# Side-chain requirements of a minibinder for a DUF1232 protein

The binder covered a mixed surface on its target, a bacterial DUF1232 domain-containing protein. A helix bearing exposed nonpolar side chains ran into a glutamate-rich loop, and a second acidic loop lay nearby. The binder was a 92-residue minibinder with three helices.

Target sequence: MFMIFGFKRRKHPLPKFPPAIAPMFRQLCEALPEENIDEYKKEVEAALAAVREEAANNDRINLPLAEKLAERCMHLLSIYPELSEDKRALAIGAIRYFVVEEDPMSESKFAAGFDDDVKVMNHVLEELGLEDQYIELY

Starting binder: NLLKKIARYIKEIKKLIRKAKKAVKGNKAFRDYLKRLVSNFKQAKRDFIREIKKYGGEGDDDAVAEARRTFGWQAFVFIKLFKRLIRKAKKQ

The two are predicted to dock like this:
Amino acid sequence: MFMIFGFKRRKHPLPKFPPAIAPMFRQLCEALPEENIDEYKKEVEAALAAVREEAANNDRINLPLAEKLAERCMHLLSIYPELSEDKRALAIGAIRYFVVEEDPMSESKFAAGFDDDVKVMNHVLEELGLEDQYIELY
Amino acid sequence: NLLKKIARYIKEIKKLIRKAKKAVKGNKAFRDYLKRLVSNFKQAKRDFIREIKKYGGEGDDDAVAEARRTFGWQAFVFIKLFKRLIRKAKKQ
């Protein structure tokens, strides 16, 4: 009899996937024809470099969280060839959500933090069965 | 201001769609991607207009500001996606 009187408990419940982001996330999940892992690796590296440059002039930037997100993006890319088509799409969606440059119209995505990026990444990690890699916000 | 930037982004997207149509002519996979990207942009624009009419009619200035911020971000991402499509299609 499996766990009738026992509980597995996460340290924190997963945050809900942001509904306002869902339509754009679905578009981000569509890789262009012939895109490859090396291009995505370069984009993750460039996105993290941009955060590091901004963090040098703005101590409100959560650089440690951005570094965790980049590491998770690189991990998803390392297992990408083993993923099914649907899971590849989710991985690309999370990666591209991280690498999207901040919109010049807003003050700064970096100043607003990376909470939505973490919510998107954790959702994808759960769908891939990688809950032990969940990024904790607190 | 934010509305002027949104108008510029829409104008840029229309220009990029014309360029993208030329760039993808020789490749069905790129043409199919372009069709979906355009459809998604048009849907986002319809949703934006609907929200502005609704919240503007209700006098909800905070919701109008949020709708403008959301669509401004979406339009910026669409510009990046259209530019990436054109770049990749030209390398074929």

All structures and outcomes described here were computed, and none was checked by experiment. Each variant carried two mutations in the binder and was compared with the best design so far.

## The two loops and the acidic patch

The first variant combined Y33F and F76M. Tyr33, on binder helix 2, had packed against target Glu30 and Leu32 and hydrogen-bonded to the Glu30 backbone; Phe76, on helix 3, had covered the loop from Glu101 to Pro104. Predicted affinity fell sharply, and no reliable binding mode emerged. Losing a hydroxyl and a ring together may have loosened both loop contacts.

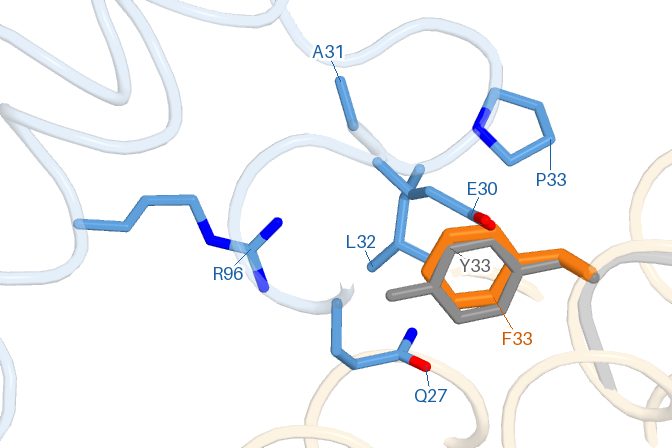
Y33F overlaid on the earlier pose near Glu30 and Leu32, with the old side chain gray, the new one orange and target residues blue. In every panel, a dashed line is a polar contact in that particular model; the text goes by what most predictions agree on, which may be fewer bonds.

Y9I and R84N altered Tyr9, which hydrogen-bonded to target Asp103 and touched Met105, and Arg84, which met Leu32 and formed salt bridges with Glu35 and Glu43. The variant ranked lower. The binder shifted, Ile9 made no lasting contact, and Asn84 lay against target Arg96. Neither shorter side chain seemed able to replace the polar links.

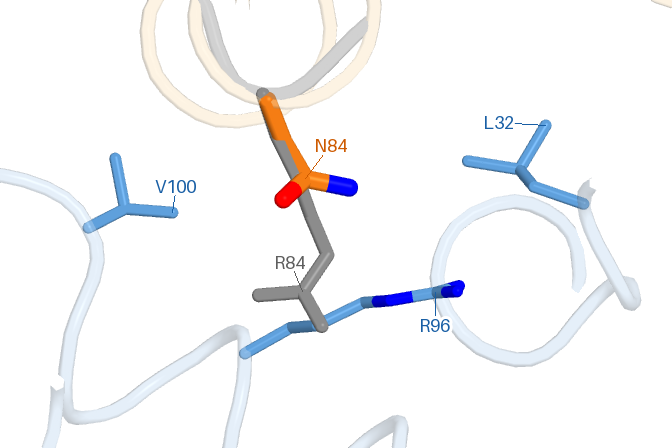
R84N near target Leu32, Arg96 and Val100, with the old binder overlaid on the new pose.

R36E reversed a charge paired with target Glu30, while L81R replaced a leucine that only grazed Gln27, Leu28 and Arg96. This was predicted to be highly damaging, and the binder could not be placed with confidence. Each mutation plausibly brought like charges together, at target Glu30 and Arg96 respectively.

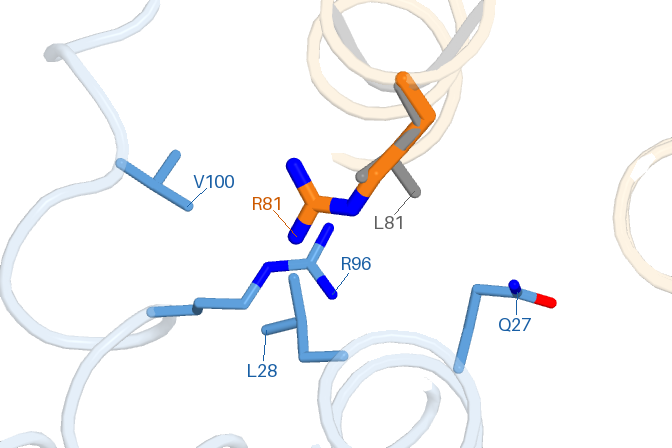
L81R overlaid on the earlier pose beside target Gln27, Leu28 and Arg96.

L81M changed the same leucine, together with K88L at a lysine that lay on target Leu32 and paired with Glu39. The result was a poorer predicted binder with an uncertain pose. Leucine could not form that salt bridge, although methionine may also have contributed.

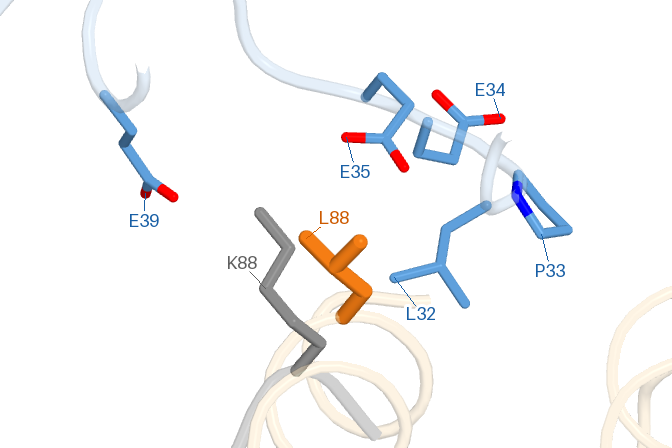
K88L with target Leu32, Glu35 and Glu39.

G72A added a methyl group at the fringe of target Asp103 and Met105, and R84S removed the arginine bridging Glu35 and Glu43. Predicted affinity decreased. Ala72 found no stable partner, Ser84 merely brushed Leu32, and binder Lys80 lost its salt bridge to Glu101. The acidic patch probably needed a long, positive side chain.

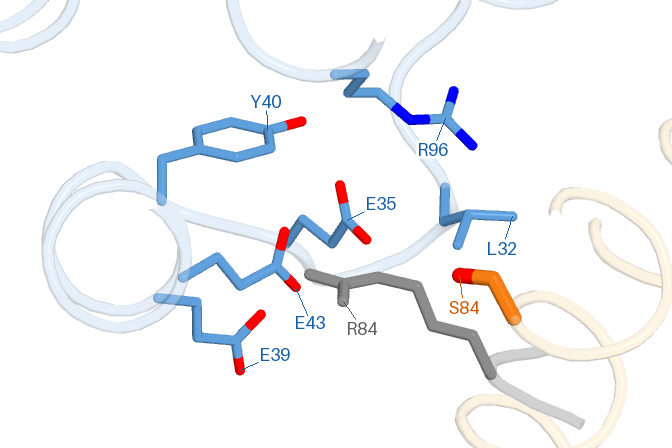
R84S among target Leu32, Glu35, Glu39 and Glu43.

## The stretch from Gln27 to Pro33 and the opposite loop

In the variant with K5R and F30Y, the original lysine had rested on target Met105 and the phenylalanine on Leu32 and Pro33. The pair was predicted to be tolerated, with essentially no change in rank, and was not carried forward. Arg5 still touched Met105, while Tyr30 gained a hydrogen bond to the Pro33 backbone but left Leu32, perhaps an even exchange.

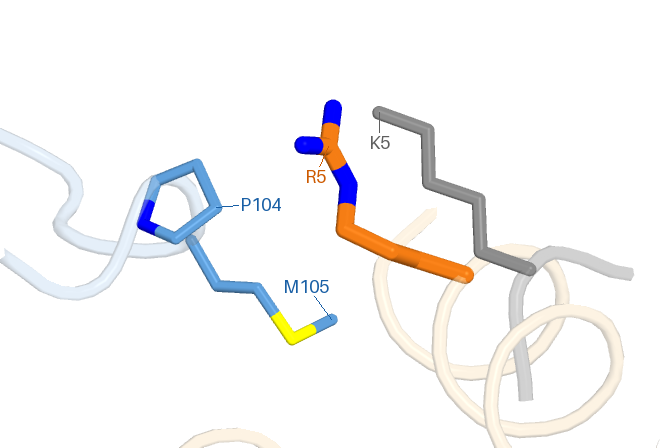
K5R beside target Pro104 and Met105.

F30P and F76M removed the rings that lay on target Leu32 and Pro33 and along the Glu101 loop. The variant ranked much lower and had no dependable pose. Besides offering less packing surface, proline may have distorted binder helix 2.

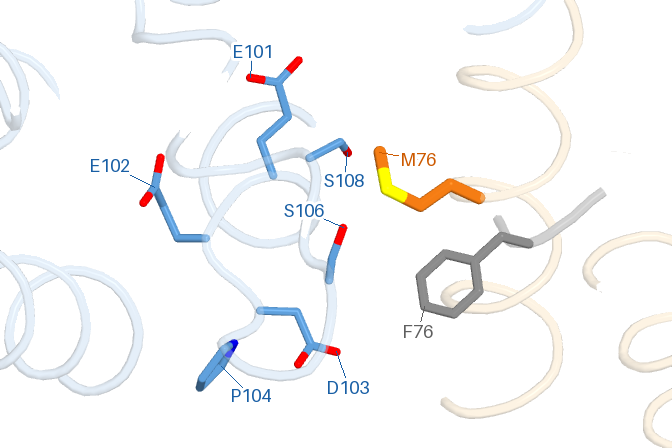
F76M against the target loop from Glu101 to Pro104.

F76M, at that same loop, was then paired with L81F, at the leucine lightly contacting target Gln27, Leu28 and Arg96. Predicted affinity was lower. Phe81 packed on Gln27 and Leu28, but Met76 retained only Pro104, and binder Tyr9 and Tyr33 lost their hydrogen bonds. The added bulk apparently did not offset these losses.

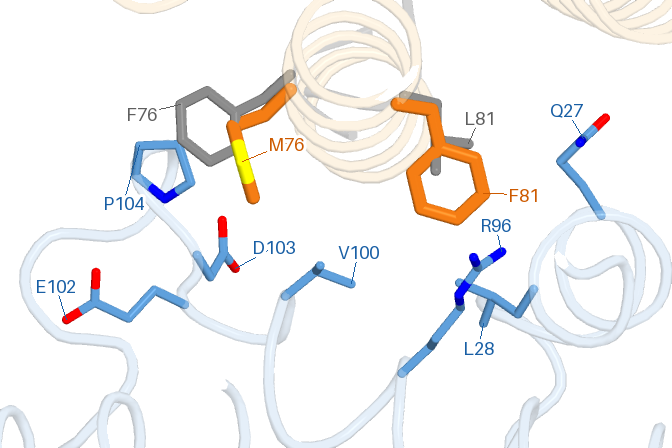
F76M and L81F with target Gln27, Leu28, Asp103 and Pro104.

R36I replaced the salt-bridge partner of target Glu30, and L85F enlarged a residue resting on Leu32. A far poorer predicted binder resulted, with no credible placement. Isoleucine could not pair with the glutamate, and phenylalanine may have crowded Leu32.

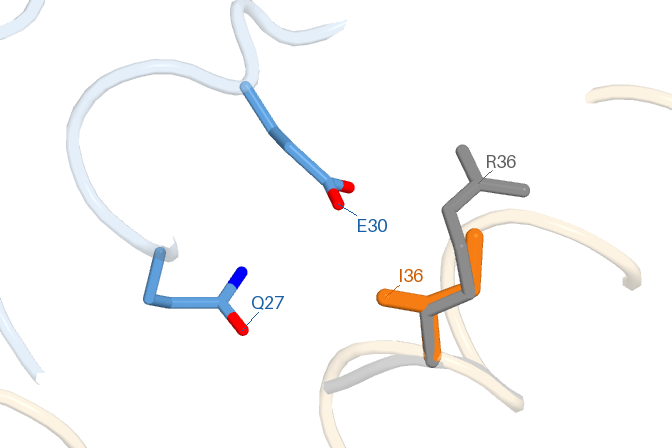
R36I overlaid on the earlier pose near target Gln27 and Glu30.

R36T also removed the arginine facing target Glu30, this time with L37F at a leucine packed against Gln27. Predicted affinity dropped steeply, and the pose was again unresolved. The recurring loss of Arg36 suggested that its charge mattered, though it was never mutated alone.

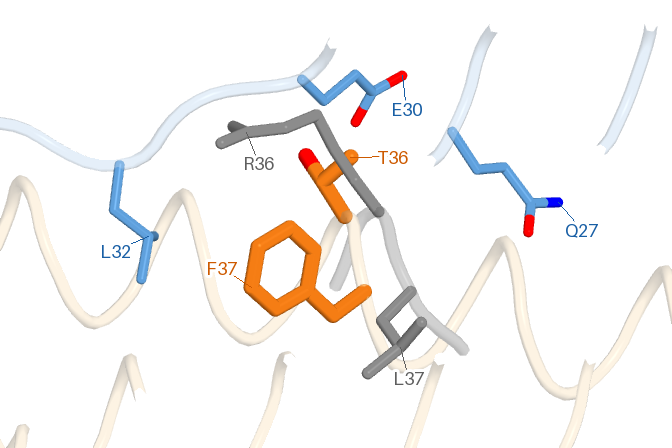
L37F and R36T with target Gln27, Glu30 and Leu32.

## The Met24 helix and its surroundings

Y33F, removing the hydroxyl bonded to the target's Glu30 backbone, was combined with Q74K, at a glutamine lying on Met24. This variant ranked lower. Both new residues kept the local packing, and binder Arg87 gained a salt bridge to Glu39, but the one between Lys80 and Glu101 disappeared. The missing hydroxyl or a charge beside nonpolar Met24 could have been responsible.

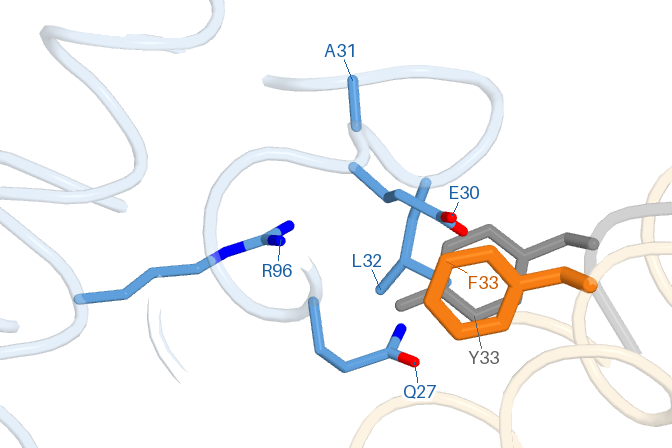
Y33F near target Gln27, Glu30 and Leu32.

F48Y changed a helix 2 residue with no persistent target contact, and Q74L changed the glutamine on Met24. Predicted affinity increased greatly, making this the best design so far. Tyr48 still had no steady partner, whereas Leu74 packed against Ala20, Ile21 and Met24. Binder Asn40 also gained contacts with Pro23 and Arg26. Matching leucine to a nonpolar patch was the likeliest explanation, although an indirect effect of Tyr48 could not be excluded.

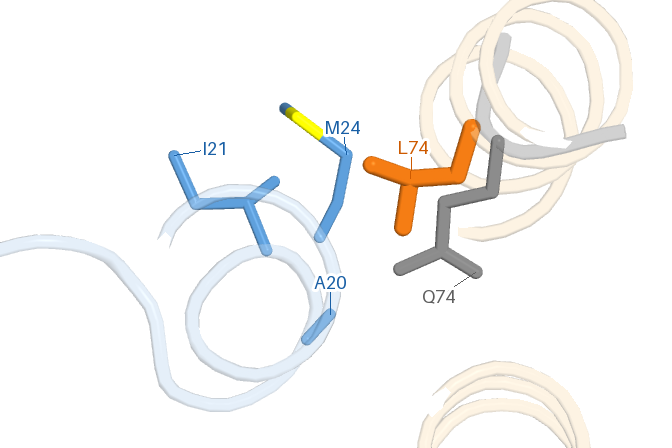
Q74L with target Ala20, Ile21 and Met24.

On this new background, K5Q replaced a lysine that touched target Met105 and now paired with Asp103, and K88R replaced the lysine on Leu32 and Glu39. The combination was predicted to be damaging. Arg88 preserved both contacts and added target Asn36, but Gln5 kept only Met105. The lost salt bridge, or small rearrangements along helix 2, may have outweighed the gain.

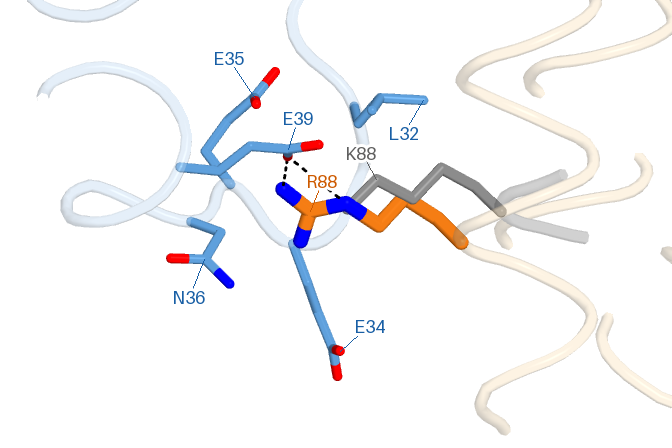
K88R with target Leu32, Asn36 and Glu39.

F30V and N40S shortened two helix 2 residues. Phe30 had covered target Leu32 to Glu34, while Asn40 had packed on Pro23 and hydrogen-bonded to Arg26 and Gln27. The variant ranked far lower and lacked a well-defined pose, possibly because the smaller side chains could not reach those partners.

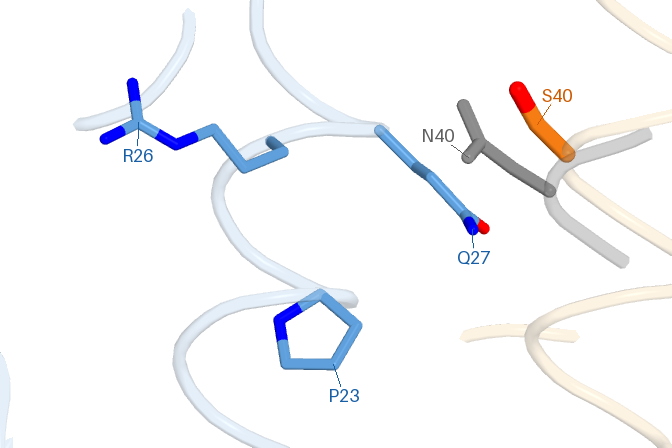
N40S beside target Pro23, Arg26 and Gln27.

Y33K replaced a tyrosine that packed on target Glu30 and Leu32 and now hydrogen-bonded to Gln27; L74Q restored glutamine over Ala20, Ile21 and Met24. Predicted affinity was much lower, and no trustworthy complex was obtained. Since Gln74 had supported a pose in the starting design, losing the ring at position 33 probably added to the harm.

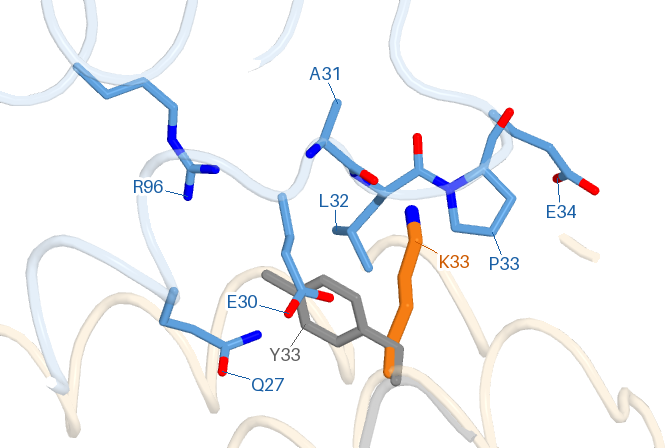
Y33K overlaid on the earlier pose near target Gln27, Glu30 and Leu32.

## Aromatic and charged contacts around Glu30

F30Y, at the ring covering target Leu32 to Glu34, was tried with W73F, at a tryptophan contacting Met24 and Val100. The pair was predicted to be advantageous and gave the best design so far. Tyr30 kept Leu32 and Pro33 and hydrogen-bonded to Glu34, while Phe73 touched Tyr97 as well as Met24 and Val100. The smaller ring may have fitted better. F30Y had made little difference alongside K5R, but the changed background prevented crediting W73F alone.

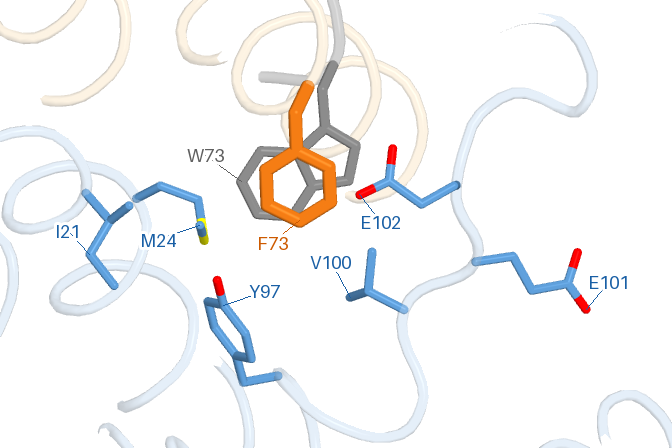
W73F among target Met24, Tyr97 and Val100.

R36Q neutralized the arginine that packed and paired with target Glu30, and E51D shortened a glutamate that scarcely reached Ala20. This was a much poorer predicted binder, with no convincing pose. Given the marginal role of Glu51, the likelier cause was that a neutral amide could not substitute for the salt bridge.

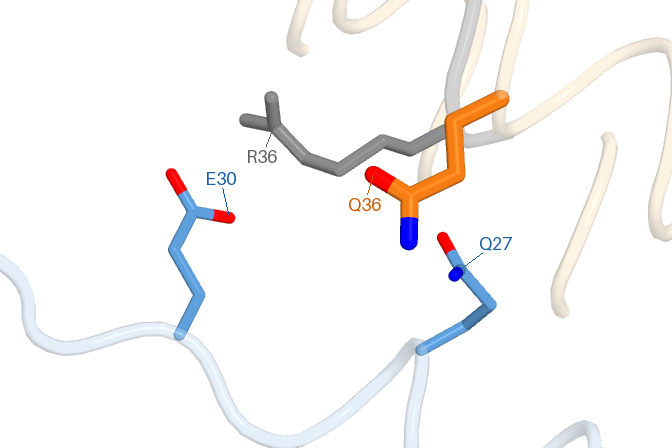
R36Q with target Gln27 and Glu30.

Y33R replaced the ring on target Glu30 and Leu32, while R84E reversed a charge that bridged Glu35, Glu39 and Glu43 close to Arg96. Predicted affinity decreased markedly. In a shifted pose, Arg33 paired with Glu30, and Glu84 paired with Arg96 and hydrogen-bonded to target Tyr40. However, Glu84 also sat near Glu30 and Glu43, and binder Tyr30 lost Pro33 and Glu34. Repulsion and lost packing probably outweighed the new salt bridges.

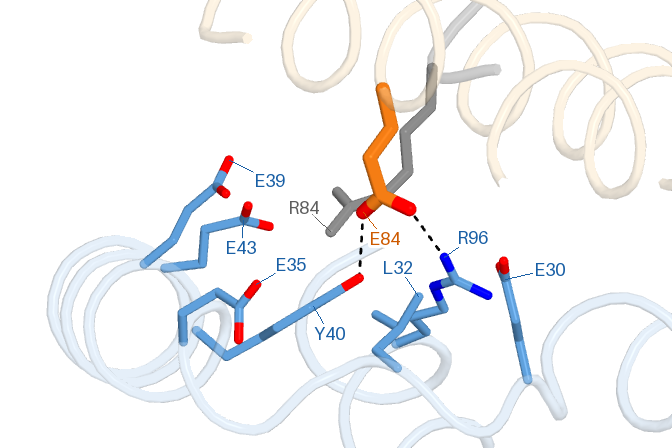
R84E among target Glu30, Tyr40, Glu43 and Arg96.

## The interface as a whole

The best design overall carried F30Y, F48Y, W73F and Q74L. It ranked far higher than the starting binder, and its interface was predicted with confidence.

Final binder: NLLKKIARYIKEIKKLIRKAKKAVKGNKAYRDYLKRLVSNFKQAKRDYIREIKKYGGEGDDDAVAEARRTFGFLAFVFIKLFKRLIRKAKKQ

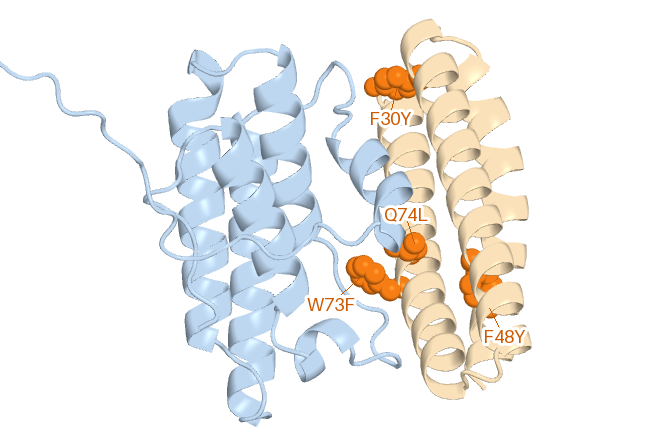
The final complex, with the target pale blue, the binder pale orange and the side chains of F30Y, F48Y, W73F and Q74L as orange spheres.

Because mutations came in pairs, preferences at single positions remained inferences. The predictions favored a nonpolar face on binder helix 3, with Phe73, Leu74, Val77 and Phe78 surrounding target Met24 and extending to Ile21, Tyr97 and Val100. They also favored aromatic rings at binder positions 30 and 33 over target Leu32, and at position 76 beside Asp103. Binder Asn40 and Tyr9 supplied hydrogen bonds, the former to Arg26 and Gln27 and the latter to Asp103.

Around this core, the predictions favored long, positive binder side chains: Arg36 for Glu30, Lys80 for Glu101, Arg84 for the cluster of Glu35, Glu39 and Glu43, and Lys88 for Glu39. Every variant lacking Arg36 or Arg84 ranked lower, as did every one replacing Leu81. The changes they argued against were neutralizing or reversing those charges, giving up the rings at positions 30, 33 and 76, and placing a polar side chain at position 74.